Biochemist: The target is an acyl-CoA thioesterase from Bacillota, and the binder is a nanobody.

Target sequence: MIMTKRWQDSYTEQVQILMPEHINGANRLFGGRLLSWIDVVAAVTARRHSGYDVTTACVDHLQFLGPAHMNDTVLLTGRITWTGRTSMEVRVDTYTETRGVRKHVNRAYLVMVAIDENETPVKVPSLLIETEEDKAEWEAAEKRKEERNRKRAEG

Starting nanobody: EVQLVESGGGLVQAGDSLRLSCTASGRTLSIRAMAWFRQAPGKEREFVSVIRWIDGSTDYADSVRGRFSISADSAKNTVYLQMNSLKPEDTAVYYCAVRLNFSFRLSRREGSYSHWGQGTQVTVSS

Backbone model:
Amino acid sequence: MIMTKRWQDSYTEQVQILMPEHINGANRLFGGRLLSWIDVVAAVTARRHSGYDVTTACVDHLQFLGPAHMNDTVLLTGRITWTGRTSMEVRVDTYTETRGVRKHVNRAYLVMVAIDENETPVKVPSLLIETEEDKAEWEAAEKRKEERNRKRAEG
Amino acid sequence: EVQLVESGGGLVQAGDSLRLSCTASGRTLSIRAMAWFRQAPGKEREFVSVIRWIDGSTDYADSVRGRFSISADSAKNTVYLQMNSLKPEDTAVYYCAVRLNFSFRLSRREGSYSHWGQGTQVTVSS
Repeated sequence: MIMTKRWQDSYTEQVQILMPEHINGANRLFGGRLLSWIDVVAAVTARRHSGYDVTTACVDHLQFLGPAHMNDTVLLTGRITWTGRTSMEVRVDTYTETRGVRKHVNRAYLVMVAIDENETPVKVPSLLIETEEDKAEWEAAEKRKEERNRKRAEG
Repeated sequence: EVQLVESGGGLVQAGDSLRLSCTASGRTLSIRAMAWFRQAPGKEREFVSVIRWIDGSTDYADSVRGRFSISADSAKNTVYLQMNSLKPEDTAVYYCAVRLNFSFRLSRREGSYSHWGQGTQVTVSS
């Protein structure tokens, strides 16, 4: 197993065209559909990093903002921001493109866990921290993890 | 939280058909797969069928493949199990289950499903 990987090694893009079944009566992207696309992009990103199937452990900081129109292009991007022993955080950015104008409309963070054929967690490669931006993303991910742990303890 | 309500069970004769429904309510945006399991008296609960929400992929236990068909209406958060050519061996309580985390696999394992319905009885007489 490769012991360390760069986030660029697993970077993932997915493009969708908005169809009538994707849009509600208020001309907005159907929220459950977007969540499903985000989850898949995160899962592909994490599978590429880990080399194993993955499952979503939690979704954090999901915000769906803004209008969507039929025939808009939706672009989703996924990158690893942080790794633990068996887990990975993936940042998923969502953009819409209308008449050639791209707008950032959502950023979500998902914690993915690598699993074997028995759905038992397995070790993942470490993430190489190369730039100040990589370090900042790692540190922010650790703060998100601490906040999740604090909320879980309070509940 | 997610609540599941099964319906459509009953008493039928061998060879008949029956359609089960399961409707999810509550925090349904997290639904990733829905499955049917069944438990006959004195036996362990066993996998019947599953459908993955995003793409409609399905899997079936060998004992029901070709006779049962699972489908979903995601707008209504409802899964259906069409059971054709019913046999006395299909007699069981049928449970609906939901998976709230994404997986590339269509899992047959009970542990992959976090919330369960109360079950609906299906009885097939000879």

What does the site look like?

Structural biologist: Numbering runs sequentially along each chain, with no antibody scheme. The target offers a helical face with Gly32, Ser36, Asp39, Val40, Ala43, Val44 and Arg47, a strand from Val54 to Thr56, and acidic loop residues including Asp53, Glu117 and Glu119. Every structure and outcome here is computed, and none has been confirmed by experiment.

Biochemist: The starting nanobody is our first parent sequence. What does F102I, in its CDR3, do?

Structural biologist: Predicted affinity decreases sharply. The binder's Phe102 lies against the target's Asp39, Val40 and Ala43, while its backbone hydrogen-bonds to Thr55 and Thr56. The mutant has no reliable docked position, which suggests that this sequence depends on the ring.

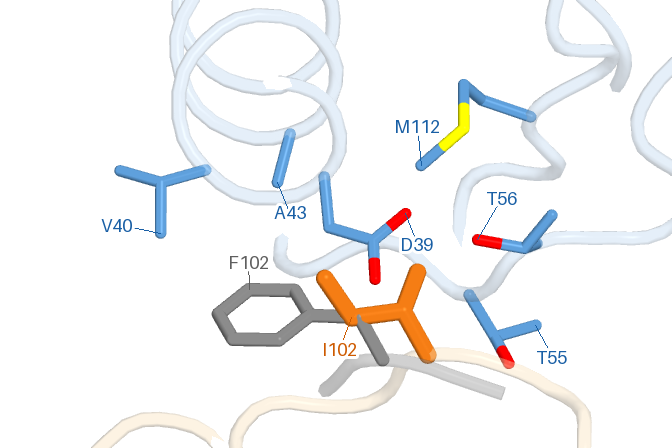
F102I near the target's Asp39, Val40, Ala43 and Thr55, with the old side chain gray, the new one orange and target residues blue. Here and below, any dashes link polar atoms that lie close in one sampled model; some don't hold up in repeat predictions, and the text doesn't count them.

Biochemist: What about L29F in CDR1 together with F102L?

Structural biologist: The modelled interface deteriorates badly. In the parent sequence, Leu29 rests on the target's Gly32 and Phe102 on the helical face. With both replaced, no convincing complex emerges, so the blame cannot be divided.

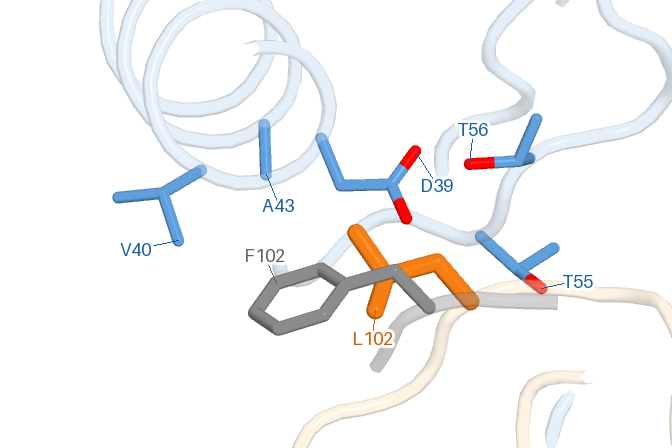
F102L beside the target's Asp39, Val40, Ala43, Thr55 and Thr56.

Biochemist: And L29N with S107R?

Structural biologist: This mutant is predicted to bind more tightly. Asn29 touches the target's Gly32, as leucine did. In CDR3, Ser107 only hydrogen-bonded to the target's Glu119, whereas Arg107 lies against it, forms a salt bridge with Asp53 and bonds to the Glu117 backbone. A long cation plausibly suits this acidic patch, though neither edit is isolated. The binder's Asn101 loses some contact with the strand, and Phe102 loses its backbone bond to Thr56. Both edits enter the parent sequence.

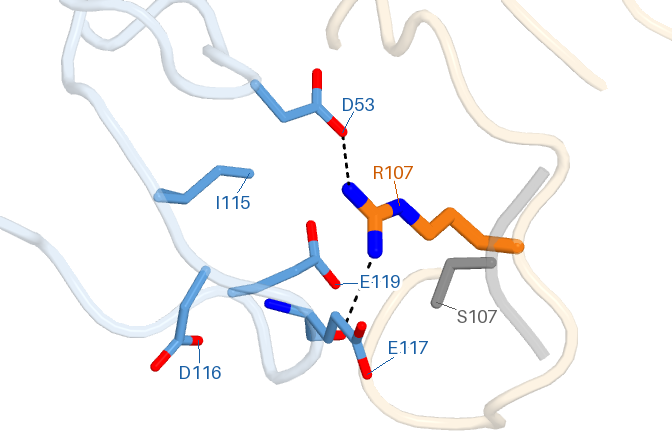
S107R among the target's Asp53, Glu117 and Glu119.

Biochemist: How does F104Y fare in CDR3?

Structural biologist: Computed binding goes down steeply. The binder's Phe104 sits against the target's Ala43, Val44, Arg47 and Asp53. Tyrosine keeps all that and adds a hydrogen bond to the Val44 backbone, so the contacts don't explain the loss. Perhaps taking a hydroxyl out of water costs more than that bond repays.

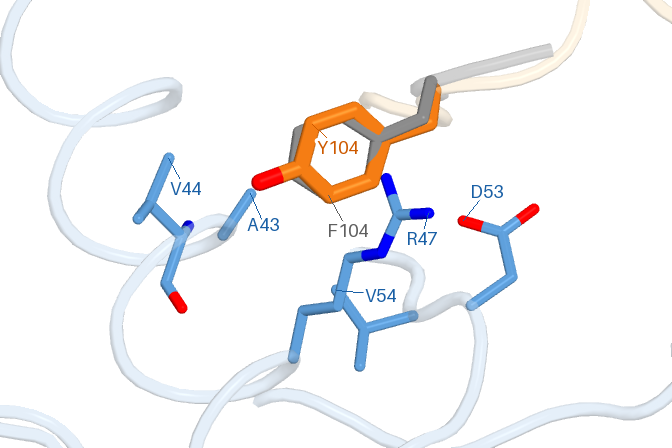
F104Y with the target's Ala43, Val44, Arg47 and Asp53.

Biochemist: What happens with F102I on the present parent sequence?

Structural biologist: Predicted affinity increases. Ile102 keeps the ring's contacts with the target's Asp39, Val40 and Ala43, and adds packing and a backbone hydrogen bond with Thr55. The binder's Ser103 and the backbones of Phe104 and Arg105 all gain hydrogen bonds to Asp53, although Ile54 leaves the target's Ser36. The smaller side chain may let CDR3 settle differently. Since the same edit fared badly before L29N and S107R, its value evidently depends on the background. It is carried forward.

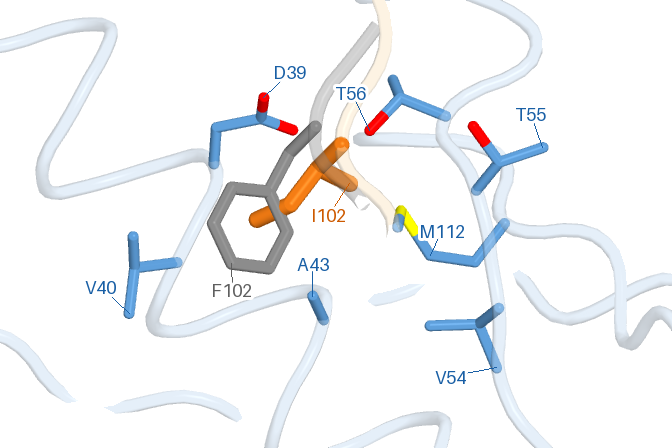
F102I alongside the target's Asp39, Val40, Ala43 and Thr55.

Biochemist: Back in CDR1, what does N29H give?

Structural biologist: The mutant is predicted to bind more weakly. His29 meets the target's Gly32 just as Asn29 does, so the contacts offer no clear reason. Asparagine stays.

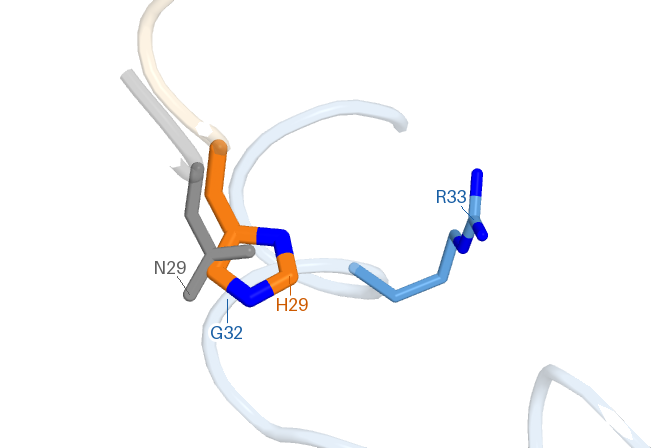
N29H next to the target's Gly32 and Arg33.

Biochemist: Suppose I102R comes with R105D.

Structural biologist: Computed binding falls a long way, and the nanobody finds no dependable placement. Ile102 had covered a largely nonpolar patch, while Arg105 lay against the target's Asp53 and Glu117. Burying a charge at the first spot or placing an acid among acids at the second could each be costly.

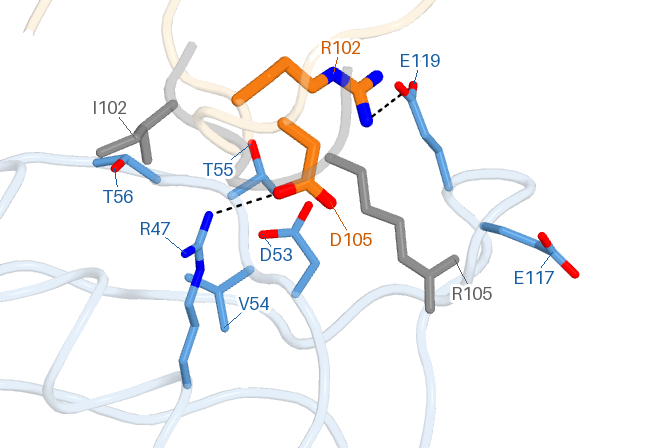
I102R and R105D with the target's Arg47, Asp53, Thr55 and Glu117.

Biochemist: And S103K plus F104L?

Structural biologist: The modelled interface deteriorates severely, leaving no trustworthy arrangement to inspect. The binder's Ser103 had bonded to the target's Asp53, and Phe104 had spanned Ala43, Val44, Arg47 and Val54. Lysine may be too long for serine's role, or leucine too small for the ring's.

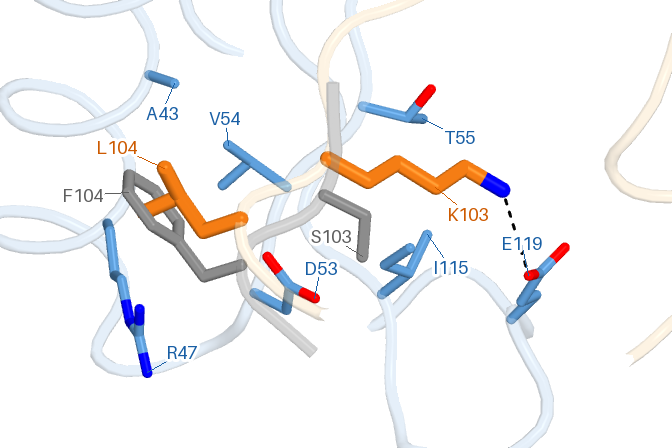
S103K and F104L near the target's Ala43, Arg47, Asp53 and Val54.

Biochemist: What of R32Y in CDR1, paired with I102F?

Structural biologist: There is a large decrease in predicted affinity. The binder's Arg32 makes a salt bridge with the target's Asp39, whereas Tyr32 holds no lasting contact. Phe102 no longer packs against Asp39 or Thr55, and the hydrogen bonds from Ser103 and the neighbouring backbone to Asp53 vanish. New salt bridges from the binder's Arg105 to Asp53 and Arg107 to Glu119 apparently cannot compensate. Either edit could be responsible.

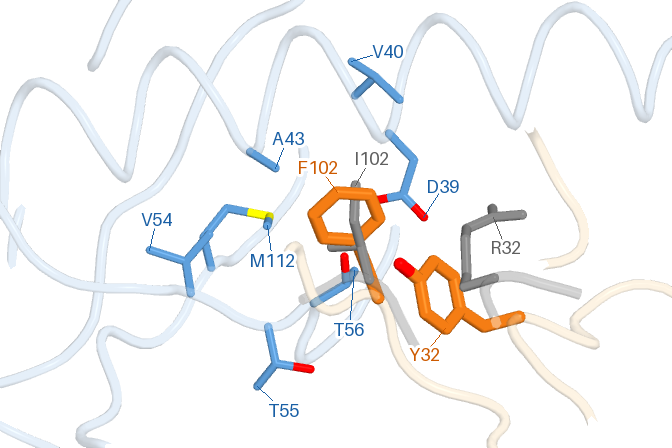
R32Y and I102F with the target's Asp39, Val40, Ala43 and Thr55.

Biochemist: How about N101K with R105E?

Structural biologist: Computed binding is essentially unchanged, and the parent sequence stays. Lys101, like Asn101, only grazes the target's Thr55 and Thr56. Glu105 brings a like charge near Asp53 and loses contact with Glu117, but keeps its backbone bond to Asp53. The binder also gives up the Ser103 hydrogen bond and Arg107's packing against Glu119. I infer that the backbone matters more than the charge at 105, unless the two edits offset each other.

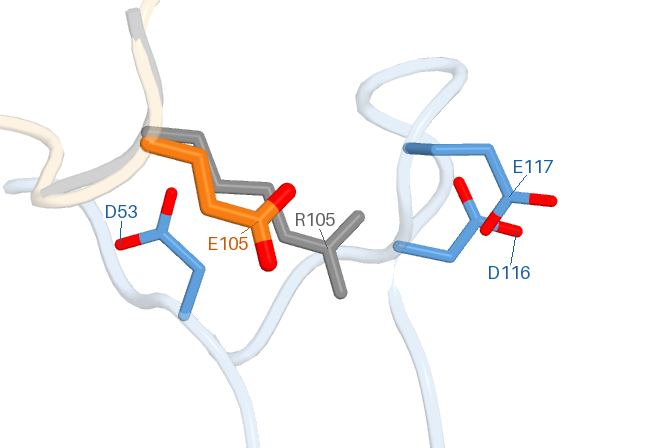
R105E beside the target's Asp53, Asp116 and Glu117.

Biochemist: Leucine is an isomer of isoleucine. What does I102L do?

Structural biologist: That mutant is predicted to bind far more weakly. Leu102 retains the target's Asp39 and Val40 and the backbone bond to Thr55, but stops packing against Ala43 and Thr55. The binder's Arg32 and Arg105 also lose packing, against Asp39 and Glu117 respectively. Isoleucine branches closer to the backbone, which may let it touch helix and strand at once.

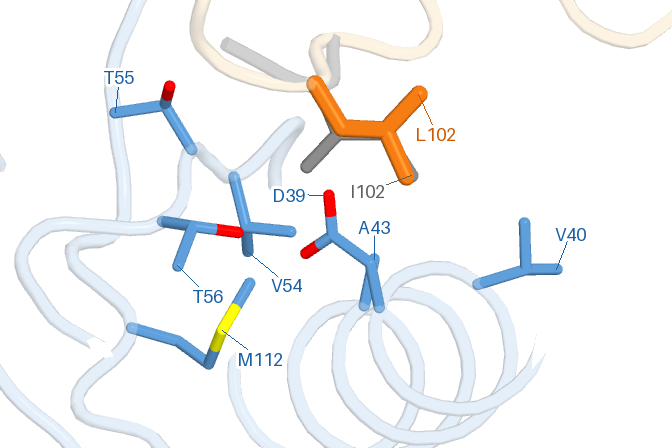
I102L amid the target's Asp39, Val40, Ala43 and Thr55.

Biochemist: What about I54F in CDR2, with R109S in CDR3?

Structural biologist: The modelled interface improves. The binder's Ile54 only brushed the target's Ser36, while Phe54 reaches Val40, a natural nonpolar partner for a ring. Ser109 gives up arginine's hydrogen bond to the target's Asn118 and makes no persistent contact. The ring looks the likelier contributor, but this pair alone cannot show it. Both edits join the parent sequence.

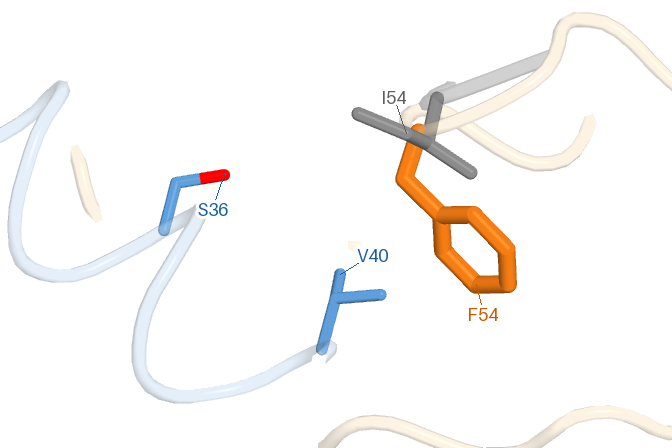
I54F with the target's Ser36 and Val40.

Biochemist: And S112D, further along CDR3?

Structural biologist: Predicted affinity drops markedly. The binder's Ser112 hydrogen-bonds to the target's Glu119, and aspartate replaces that bond with two negative charges close together. Phe104 also loses the target's Val54. Repulsion is the likely cause, and unlike position 105, this one has no backbone bond to the target to fall back on.

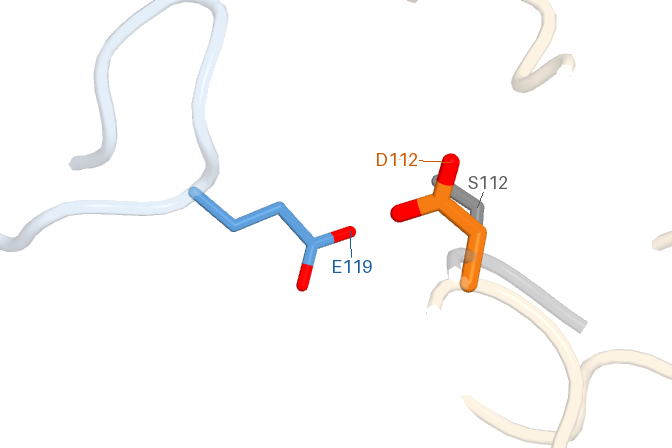
S112D next to the target's Glu119.

Biochemist: What does I102F do by itself now?

Structural biologist: Computed binding goes down substantially. Phe102 covers the target's Asp39, Val40 and Ala43 and bonds through its backbone to Thr55 and Thr56, but isoleucine's packing against Thr55 is gone. The binder's Arg99 gains a hydrogen bond to Thr55, and Arg105 a salt bridge with Asp53. However, residues 103 to 105 again lose their hydrogen bonds to Asp53, suggesting that the loop arrangement supported by isoleucine is worth more.

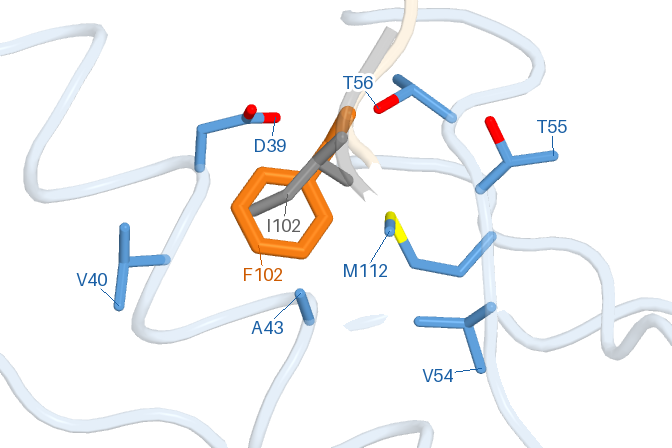
I102F against the target's Asp39, Val40, Ala43, Thr55 and Thr56.

Biochemist: And F54I, leaving Ser109 in place?

Structural biologist: The modelled interface deteriorates greatly. The binder's Ile54 touches the target's Ser36 in place of Val40, and Phe104 loses contact with the target's Val54. This isolates the CDR2 ring as important in this background, probably because it extends the nonpolar cover over Val40.

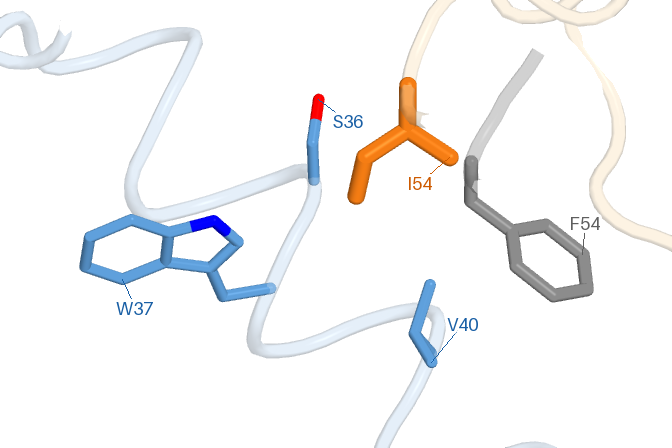
F54I near the target's Ser36, Trp37 and Val40.

Biochemist: How does S103A with F104Y come out?

Structural biologist: It is predicted to bind much more weakly. Ala103 has no hydroxyl to bond with the target's Asp53. Tyr104 keeps Arg47 and its backbone bond to Asp53 but loses Ala43, Val44 and Val54. Extra contacts from the binder's Arg99 and Arg107 don't rescue it. Tyrosine was costly alone earlier, so it may account for much of this.

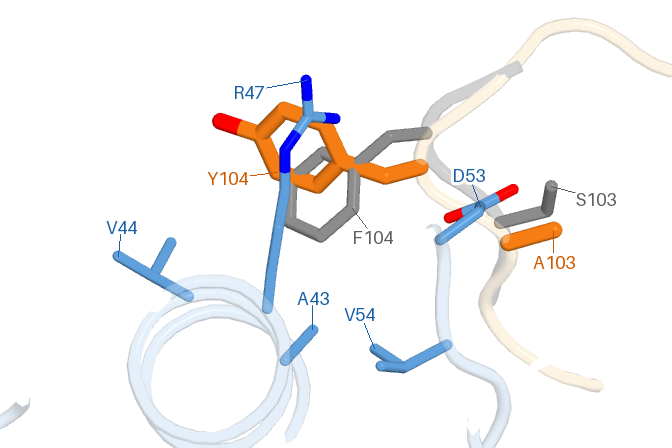
S103A and F104Y with the target's Ala43, Val44, Arg47, Asp53 and Val54.

Biochemist: What about I102M with S103Y?

Structural biologist: Predicted affinity decreases heavily. Met102, like leucine, holds the target's Asp39 and Val40 without packing against Ala43 or Thr55. Tyr103 merely skims Val54 and lacks serine's bond to Asp53. The binder's Phe104 loses Val54 and its backbone bond to Asp53, although Arg107 gains a salt bridge with Glu119. Either new side chain could be unsettling the loop.

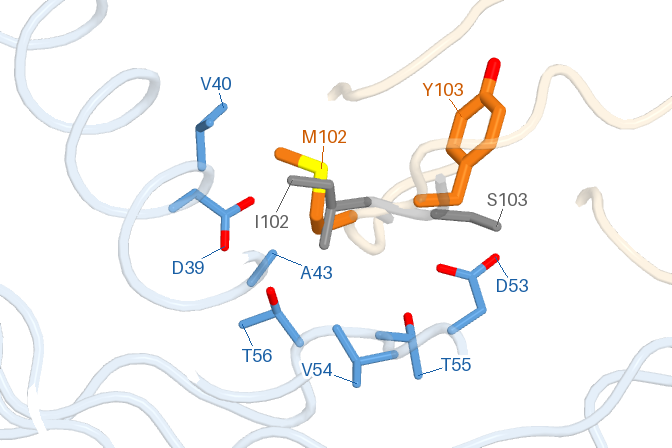
I102M and S103Y by the target's Asp39, Val40, Ala43, Asp53 and Thr55.

Biochemist: Which design comes out best overall?

Structural biologist: The one carrying L29N, I54F, F102I, S107R and R109S. Its interface is modelled with confidence, and its predicted affinity is far above the starting design's.

Final sequence: EVQLVESGGGLVQAGDSLRLSCTASGRTNSIRAMAWFRQAPGKEREFVSVIRWFDGSTDYADSVRGRFSISADSAKNTVYLQMNSLKPEDTAVYYCAVRLNISFRLRRSEGSYSHWGQGTQVTVSS

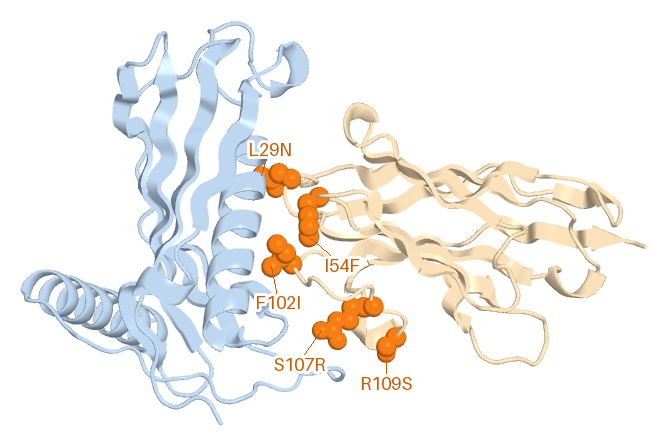
The final complex, with the target pale blue, the binder pale orange and side chains that differ from the start as orange spheres.

Biochemist: So what does this target want from a binder?

Structural biologist: The predictions favor nonpolar cover over the target's helical face. On the binder, that means phenylalanine at 54 against Val40, phenylalanine at 104 against Ala43, Val44, Arg47 and Val54, and isoleucine at 102 between the helix and Thr55. Isoleucine is preferred only once Asn29 and Arg107 are present.

Around that core, they favor partners for the target's acids. The binder's Arg32 pairs with Asp39, while Arg99 and Ser112 engage Glu119. Asp53 takes a salt bridge from Arg107 and hydrogen bonds from Ser103 and the backbone at 104 and 105. Positions 101, 105 and 109 look more forgiving, though each changes only in paired edits.

The predictions argue against tyrosine at 104, aspartate at 112, histidine at 29, and leucine or a return to phenylalanine at 102. Bulky residues at 103 are suspect too, on paired evidence alone. An added hydrogen bond or salt bridge is a poor trade if it disturbs the nonpolar packing or CDR3's hold on Asp53.